# Replacements in a minibinder against a bacterial DNA-binding response regulator

The target is a bacterial DNA-binding response regulator, possibly a single domain of it.

Target sequence: MEKKKILVVEDTPELVYQYKIRLNAAGFEVHTAADGNKGLEMARSIYPDLILLDLMLPEVDGYRICRFIKFDKEFEHIPIIIVTARSLESDTELAMEAGADAYYVKPVNWQELLINMNDLISANERNTTKKQAESNKQG

Starting binder sequence: SRKLRRIRQIVRIYRRVKRRAERRYEREVREYAGELDGEEMRELKDRYQRDMRRIERFKLRLIRRVLSQ

The two are predicted to dock like this:
Amino acid sequence: MEKKKILVVEDTPELVYQYKIRLNAAGFEVHTAADGNKGLEMARSIYPDLILLDLMLPEVDGYRICRFIKFDKEFEHIPIIIVTARSLESDTELAMEAGADAYYVKPVNWQELLINMNDLISANERNTTKKQAESNKQG
Amino acid sequence: SRKLRRIRQIVRIYRRVKRRAERRYEREVREYAGELDGEEMRELKDRYQRDMRRIERFKLRLIRRVLSQ
């Protein structure tokens, strides 16, 4: 019965407000960070079930944040969805290469986003169970 | 059609990213040959295989979205 935790890394207050309203209504526990460094700190402290990450953050390359999370073995399983206004073909390629699990161009289709969020969270739960079983084997 | 062009574009991106990941893995194996033990080499391979699955699923999610519009 515990709500899934979503970390939203987004610096635009109006968009943060929309995320909070829609994701809370969908039954998620929403946490927000206005810059990439805060986002990294919060990812480690709250252990979110999924991260929504904007690329257009002040002073920090969003792809770098994605790679830092995916490079760390303790957090690499956390799904990352990039949600951004950038719509170039090269941005899709960079997102895929940086370790992101999905990519959305603003404005967001909320129903599609929610479906993908649930799919990724469910897949992560299966991977976590498999990892625990393999660790127990090492007895 | 516009959907078909989008799907072809997605597949091209997938192939480029996949090829670069393969080349990075091959370079890492060569560069670290003799420096990493067998367990460390297995971890390198496991990470590479996880990346390949993630990239494929990323591609499939994009294609599914194009087809659903």

All structures and binding outcomes here are computed predictions, and none has been tested by experiment.

## Trial 1: Q9N

Q9, in the binder's first helix, hydrogen-bonds to the target's E89 and rests against it. With the shorter asparagine, computed binding is about level. N9 keeps the hydrogen bond but not the packing, and the binder's I13 and R16 also let go of E89, suggesting that these contacts are dispensable. The starting design remains the running best.

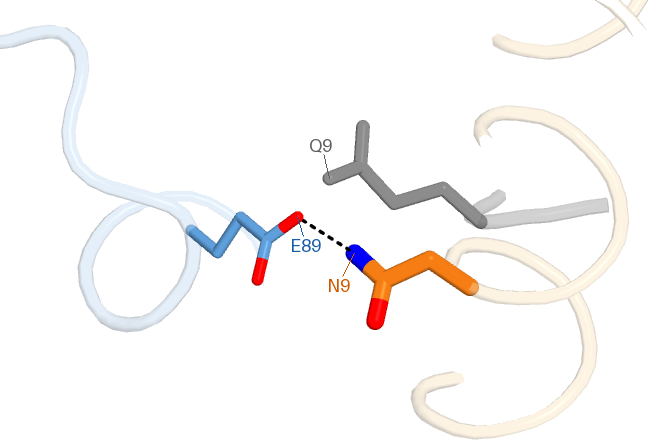
Q9N beside target E89, with the old side chain gray, the new one orange and target residues blue. Only one of the repeated predictions is pictured each time, with dashes for its possible hydrogen bonds; a bond that most other predictions lack is treated as absent in the text.

## Trial 2: Y14V/R54G

The binder's Y14 grazes target M96. R54, in the second helix, hydrogen-bonds to the target backbone at M96 and A100 and lies against G99 and D101. The pair brings a large predicted loss, with no reliable bound structure. Glycine removes the arginine's reach and may loosen the helix, though Y14V could contribute.

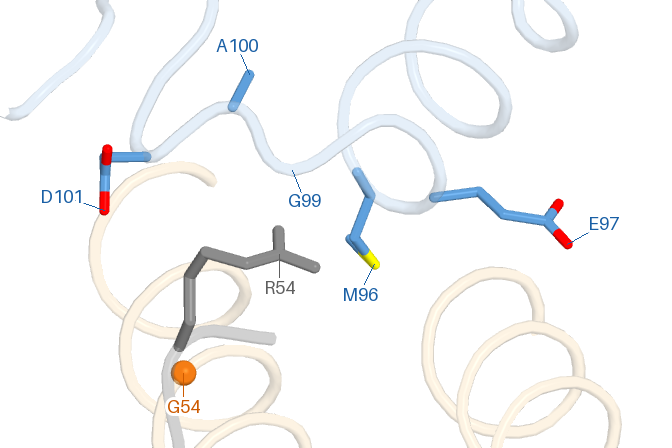
R54G with target M96, G99, A100 and D101.

## Trial 3: I13F/V17Y

Both binder residues lie against a target helix, I13 on E89, T92, E93 and M96, and V17 on E93, M96 and E97. Computed binding goes down sharply, and the binder finds no dependable placement. Aromatic rings may be too bulky where the helices meet so closely.

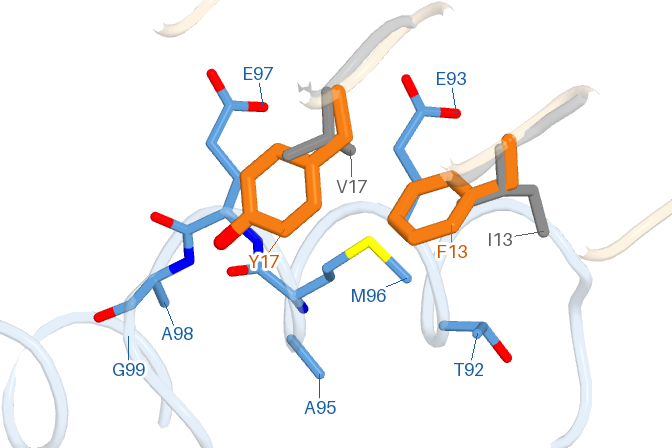
I13F/V17Y with target T92, E93, M96 and E97.

## Trial 4: E43P

E43, in the binder's second helix, forms a salt bridge with K73 in a target loop. The predicted loss is large, leaving the complex uncertain. Proline removes the charge and cannot donate a helical backbone hydrogen bond, so either pairing or folding may suffer.

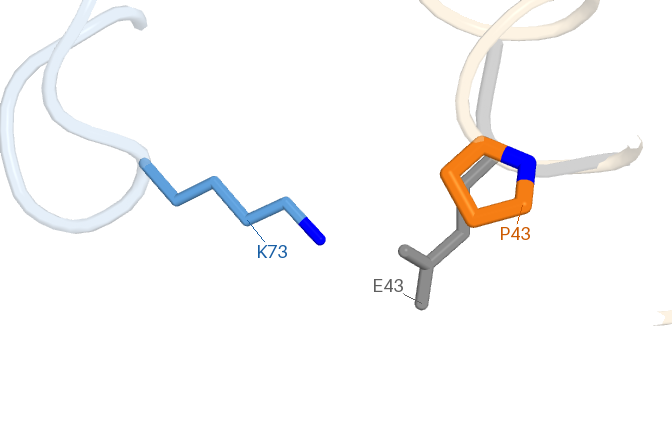
E43P with target K73.

## Trial 5: I13M

The binder's I13 nestles among target E89, T92, E93 and M96. With methionine, computed binding goes up, making this the running best. M13 keeps all those partners but E89, while the binder's F58 and L62 now reach target T92. A flexible, unbranched chain probably lets both helices settle closer, even though binder R50 now approaches the like-charged target K131.

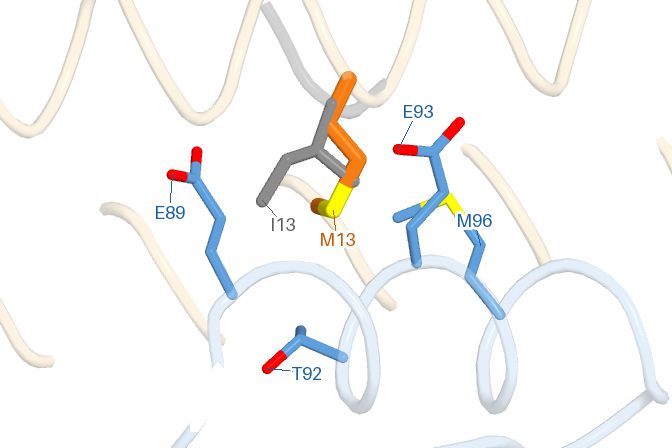
I13M with target E89, T92, E93 and M96.

## Trial 6: R24M/R50G

The binder's R24 forms a salt bridge with target E97, and R50 with target E76, near K131. A large predicted loss follows, without a trustworthy pose. Removing positive charges that face acidic residues is a plausible cause, as is placing glycine in a helix.

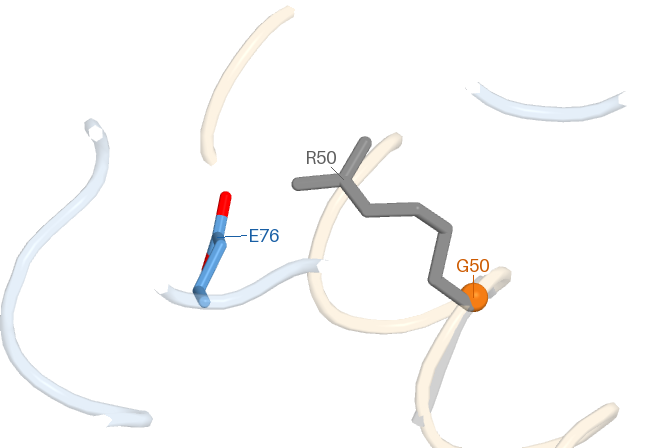
R50G with target E76.

## Trial 7: R65Y

R65, near the binder's C-terminus, hydrogen-bonds to the backbone of target Y103, leans on Y104 and pairs with E112. Tyrosine sends computed binding far down, and no convincing complex emerges. Its rigid ring probably cannot reach the strand's backbone as a flexible polar chain can.

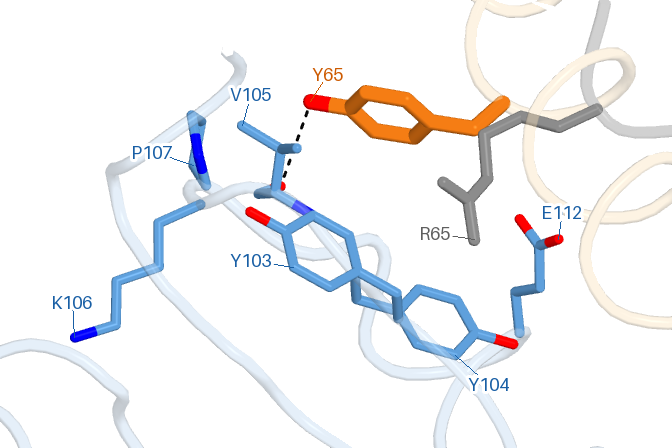
R65Y with target Y103, Y104 and E112.

## Trial 8: E39I/R61E

The binder's E39 has no lasting target contact. R61 hydrogen-bonds to target N116 and the D101 backbone, and touches L120. The result is a large predicted loss with no settled pose. Glutamate cannot donate those hydrogen bonds and may be repelled by D101, making R61E the likelier cause.

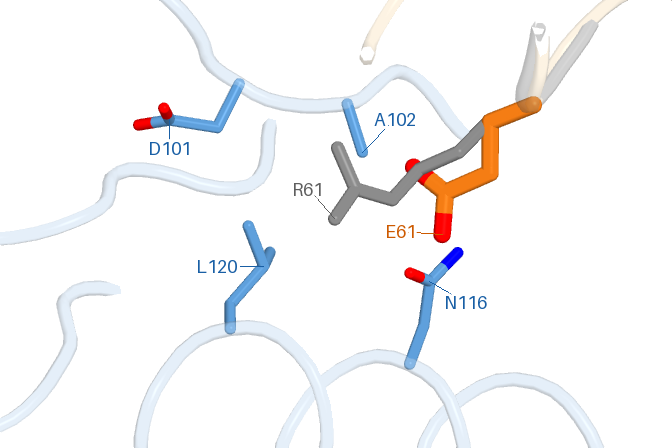
R61E with target D101, N116 and L120.

## Trial 9: R47K/R54K

Binder R47 pairs with target E76, while R54 bonds to the target backbone at M96 and A100 and lies along G99 and D101. Computed binding goes down steeply, and the binder's position becomes uncertain. Both replacements preserve charge, so arginine's length or flat, hydrogen-bonding tip may matter at one or both sites.

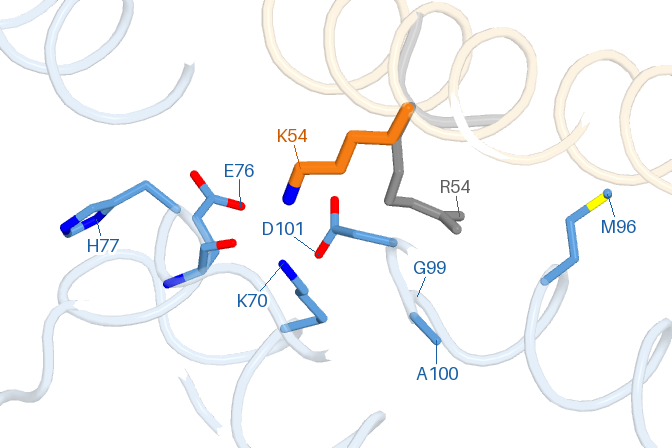
R54K with target M96, G99, A100 and D101.

## Trial 10: R42Q/R65Q

The binder's R42 makes no persistent target contact, whereas R65 engages target Y103, Y104 and E112. Together the replacements give a predicted loss. Q65 retains only the backbone hydrogen bond to Y103, and binder R61 loses its bond to target N116. The thinner contacts or reduced positive charge could be responsible, but neither replacement is tested alone.

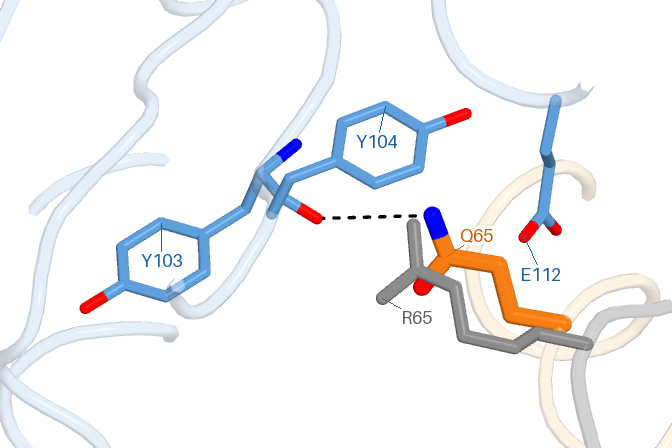
R65Q with target Y103, Y104 and E112.

## Trial 11: R16L/R54K

Binder R16 forms a salt bridge with target E93, and R54 meets target M96 and the G99–D101 loop. The predicted loss is large, with no credible bound arrangement. R54K has now appeared twice with this outcome, which casts suspicion on it, although leucine also forfeits the E93 pairing.

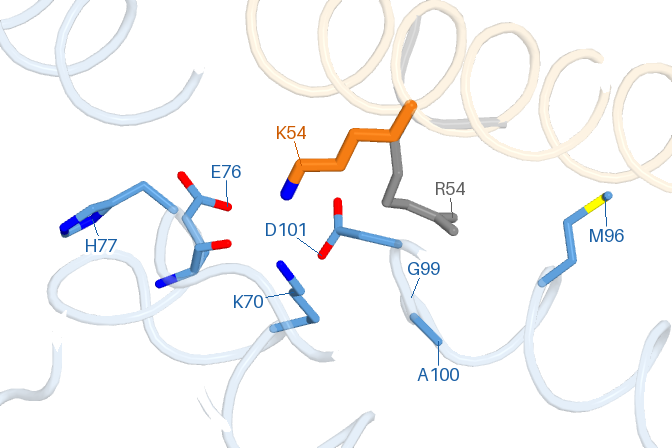
R54K with target M96, G99, A100 and D101.

## Trial 12: Q9R/D51F

In the running best, Q9 only brushes target E89, and D51 has no stable partner. Computed binding goes up, and both replacements are carried forward. R9 lies against E89, F51 packs against target F71 and E97, and binder Y14 settles onto target M96. Exchanging an acid near E97 for a ring plausibly adds buried surface and eases repulsion, though R9 may share the credit. The gain comes despite the loss of binder R47's salt bridge and R54's backbone hydrogen bonds.

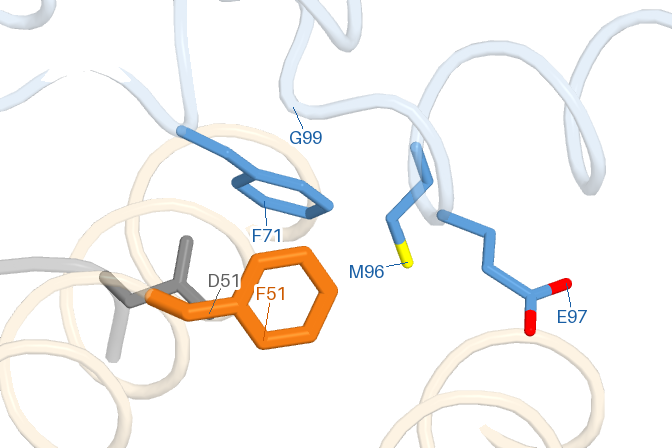
D51F with target F71, M96, E97 and G99.

## Trial 13: F58A/R61Q

The binder's F58 sits among target T92, A95, M96 and A100 through Y103. R61 bonds to the target's D101 backbone and touches L120. Computed binding goes down heavily, leaving no reliable pose. Alanine probably empties the space the ring fills, and glutamine may fall short of R61's partners.

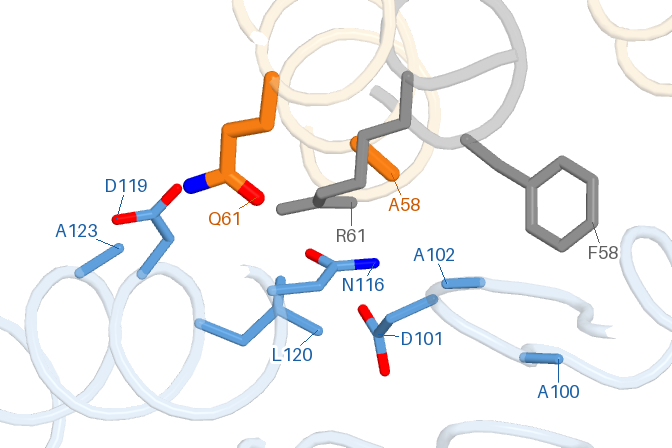
F58A/R61Q with target A100, D101, A102 and L120.

## Trial 14: R50N/F58Y

Binder R50 rests on target E76 and forms a salt bridge with it, while F58 fills the site between the target's M96 helix and Y103 strand. This pair yields a large predicted loss and an unresolved complex. The added hydroxyl may fit poorly in that site, but the missing charge at 50 could also explain it.

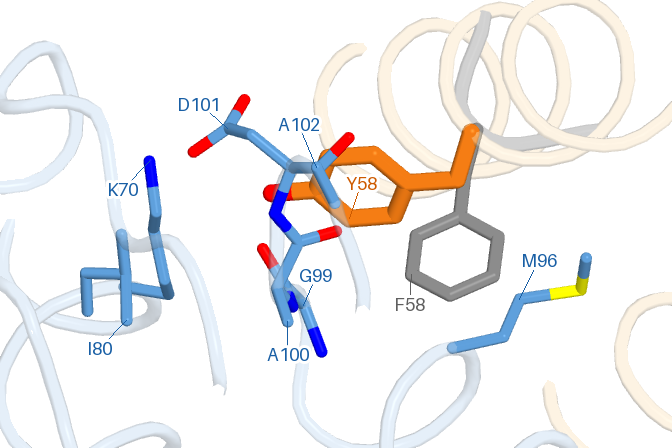
F58Y with target M96, A100, D101 and A102.

## Trial 15: L60F/R65Q

The binder's L60 has no regular target contact, and R65 here touches target Y104 and pairs with E112. A predicted gain makes this the running best. Q65 gives up the salt bridge but hydrogen-bonds to the Y103 backbone and stays against Y104, while F60 makes no steady contact. Since R65Q accompanied a loss in trial 10, the partner replacement or surrounding sequence appears to matter. The contacts do not fully explain the gain.

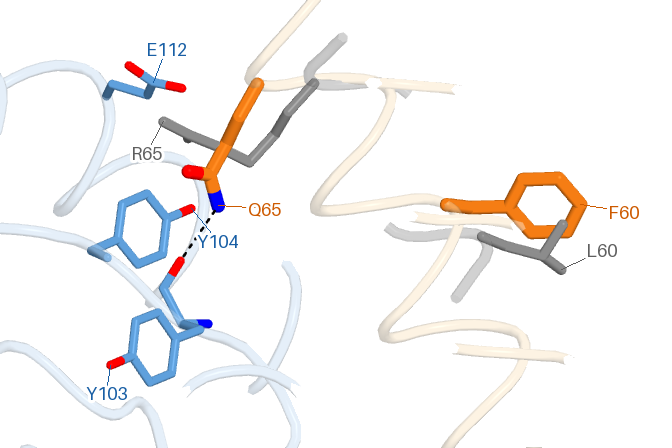
L60F/R65Q with target Y103, Y104 and E112.

## Trial 16: F51N/K59F

Binder F51 lies against target E97, and K59 skims M96. Computed binding goes down. N51 and F59 only graze M96, and the binder's M13, Y14 and V17 lose their packing on it. M13 regains target E89 and binder R54 recovers its backbone hydrogen bonds, suggesting that these cannot make up for poorer nonpolar cover.

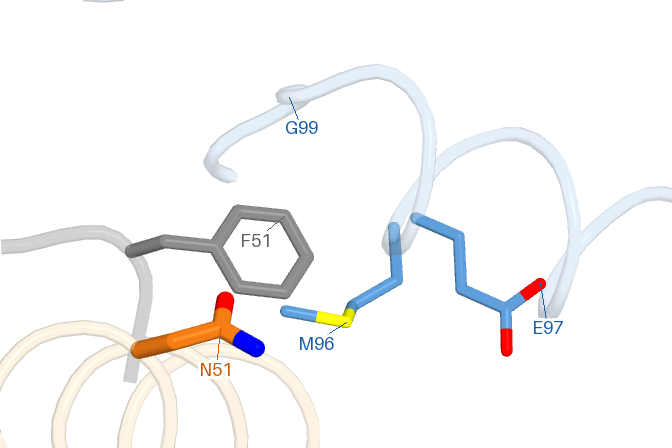
F51N with target M96, E97 and G99.

## Trial 17: Y14H/K59M

The binder's Y14 rests on target M96, which K59 touches lightly. Computed binding is essentially unchanged, and the running best stands. H14 and M59 reproduce those contacts, although binder M13 slips off M96. Both positions seem to tolerate some variation.

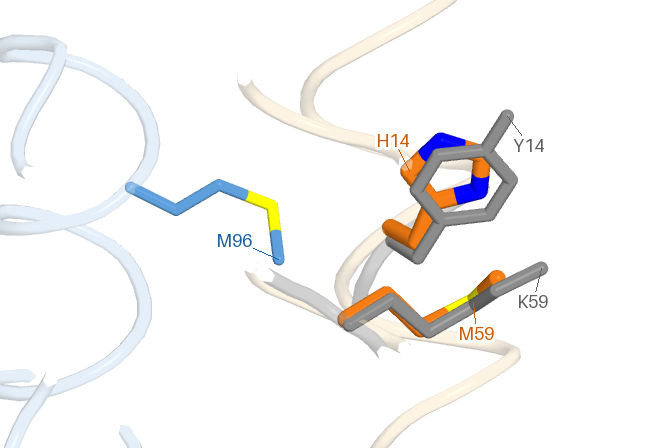
Y14H/K59M with target M96.

## Trial 18: M13Y

Binder M13 fits against target T92, E93 and M96. Tyrosine causes a large predicted loss, with no dependable complex. This single replacement supports the inference from trial 3 that position 13 has little room for a ring.

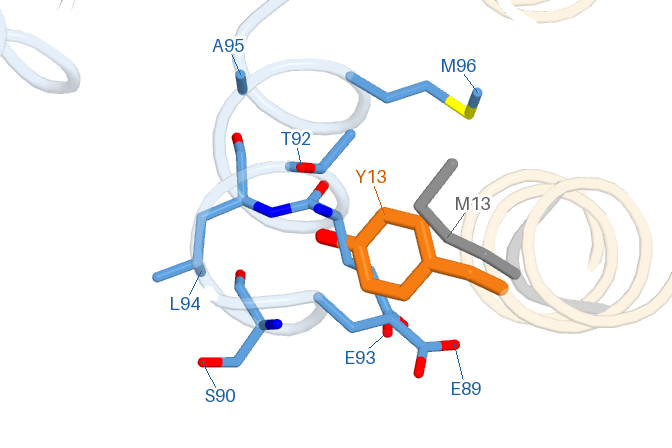
M13Y with target T92, E93 and M96.

## The best design and what the target favors

The best design overall is that of trial 15, carrying Q9R/I13M/D51F/L60F/R65Q. It shows a large predicted gain over the start, and its interface is modelled with confidence.

Final binder sequence: SRKLRRIRRIVRMYRRVKRRAERRYEREVREYAGELDGEEMRELKDRYQRFMRRIERFKFRLIRQVLSQ

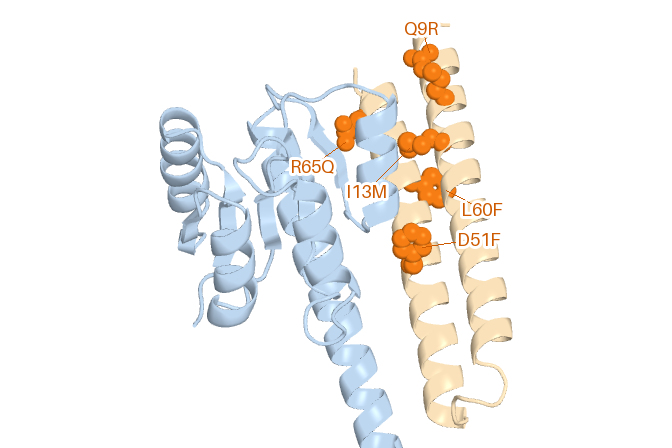
The final complex, with the target pale blue, the binder pale orange and side chains that differ from the start as orange spheres.

The predictions favor nonpolar cover around the target's M96: flexible methionine at binder position 13, compact V17, I55, a ring at 14, and phenylalanine at 58 reaching toward the target strand. Phenylalanine at 51 extends this cover to target E97.

Around that core, they favor binder arginines at 16, 20 and 24 facing target E89, E93 and E97, at 50 facing E76, and at 54 and 61 beside D101, with binder E43 opposite target K73. At 65, a flexible hydrogen-bond donor suits the target's Y103 backbone, with glutamine's value depending on context. Much of this rests on paired replacements or on contacts never varied.

Single replacements argue most directly against tyrosine at binder positions 13 and 65 and proline at 43. Paired ones also caution against helical glycines, an acid at 61, changes to F58, and replacing R54, even with lysine.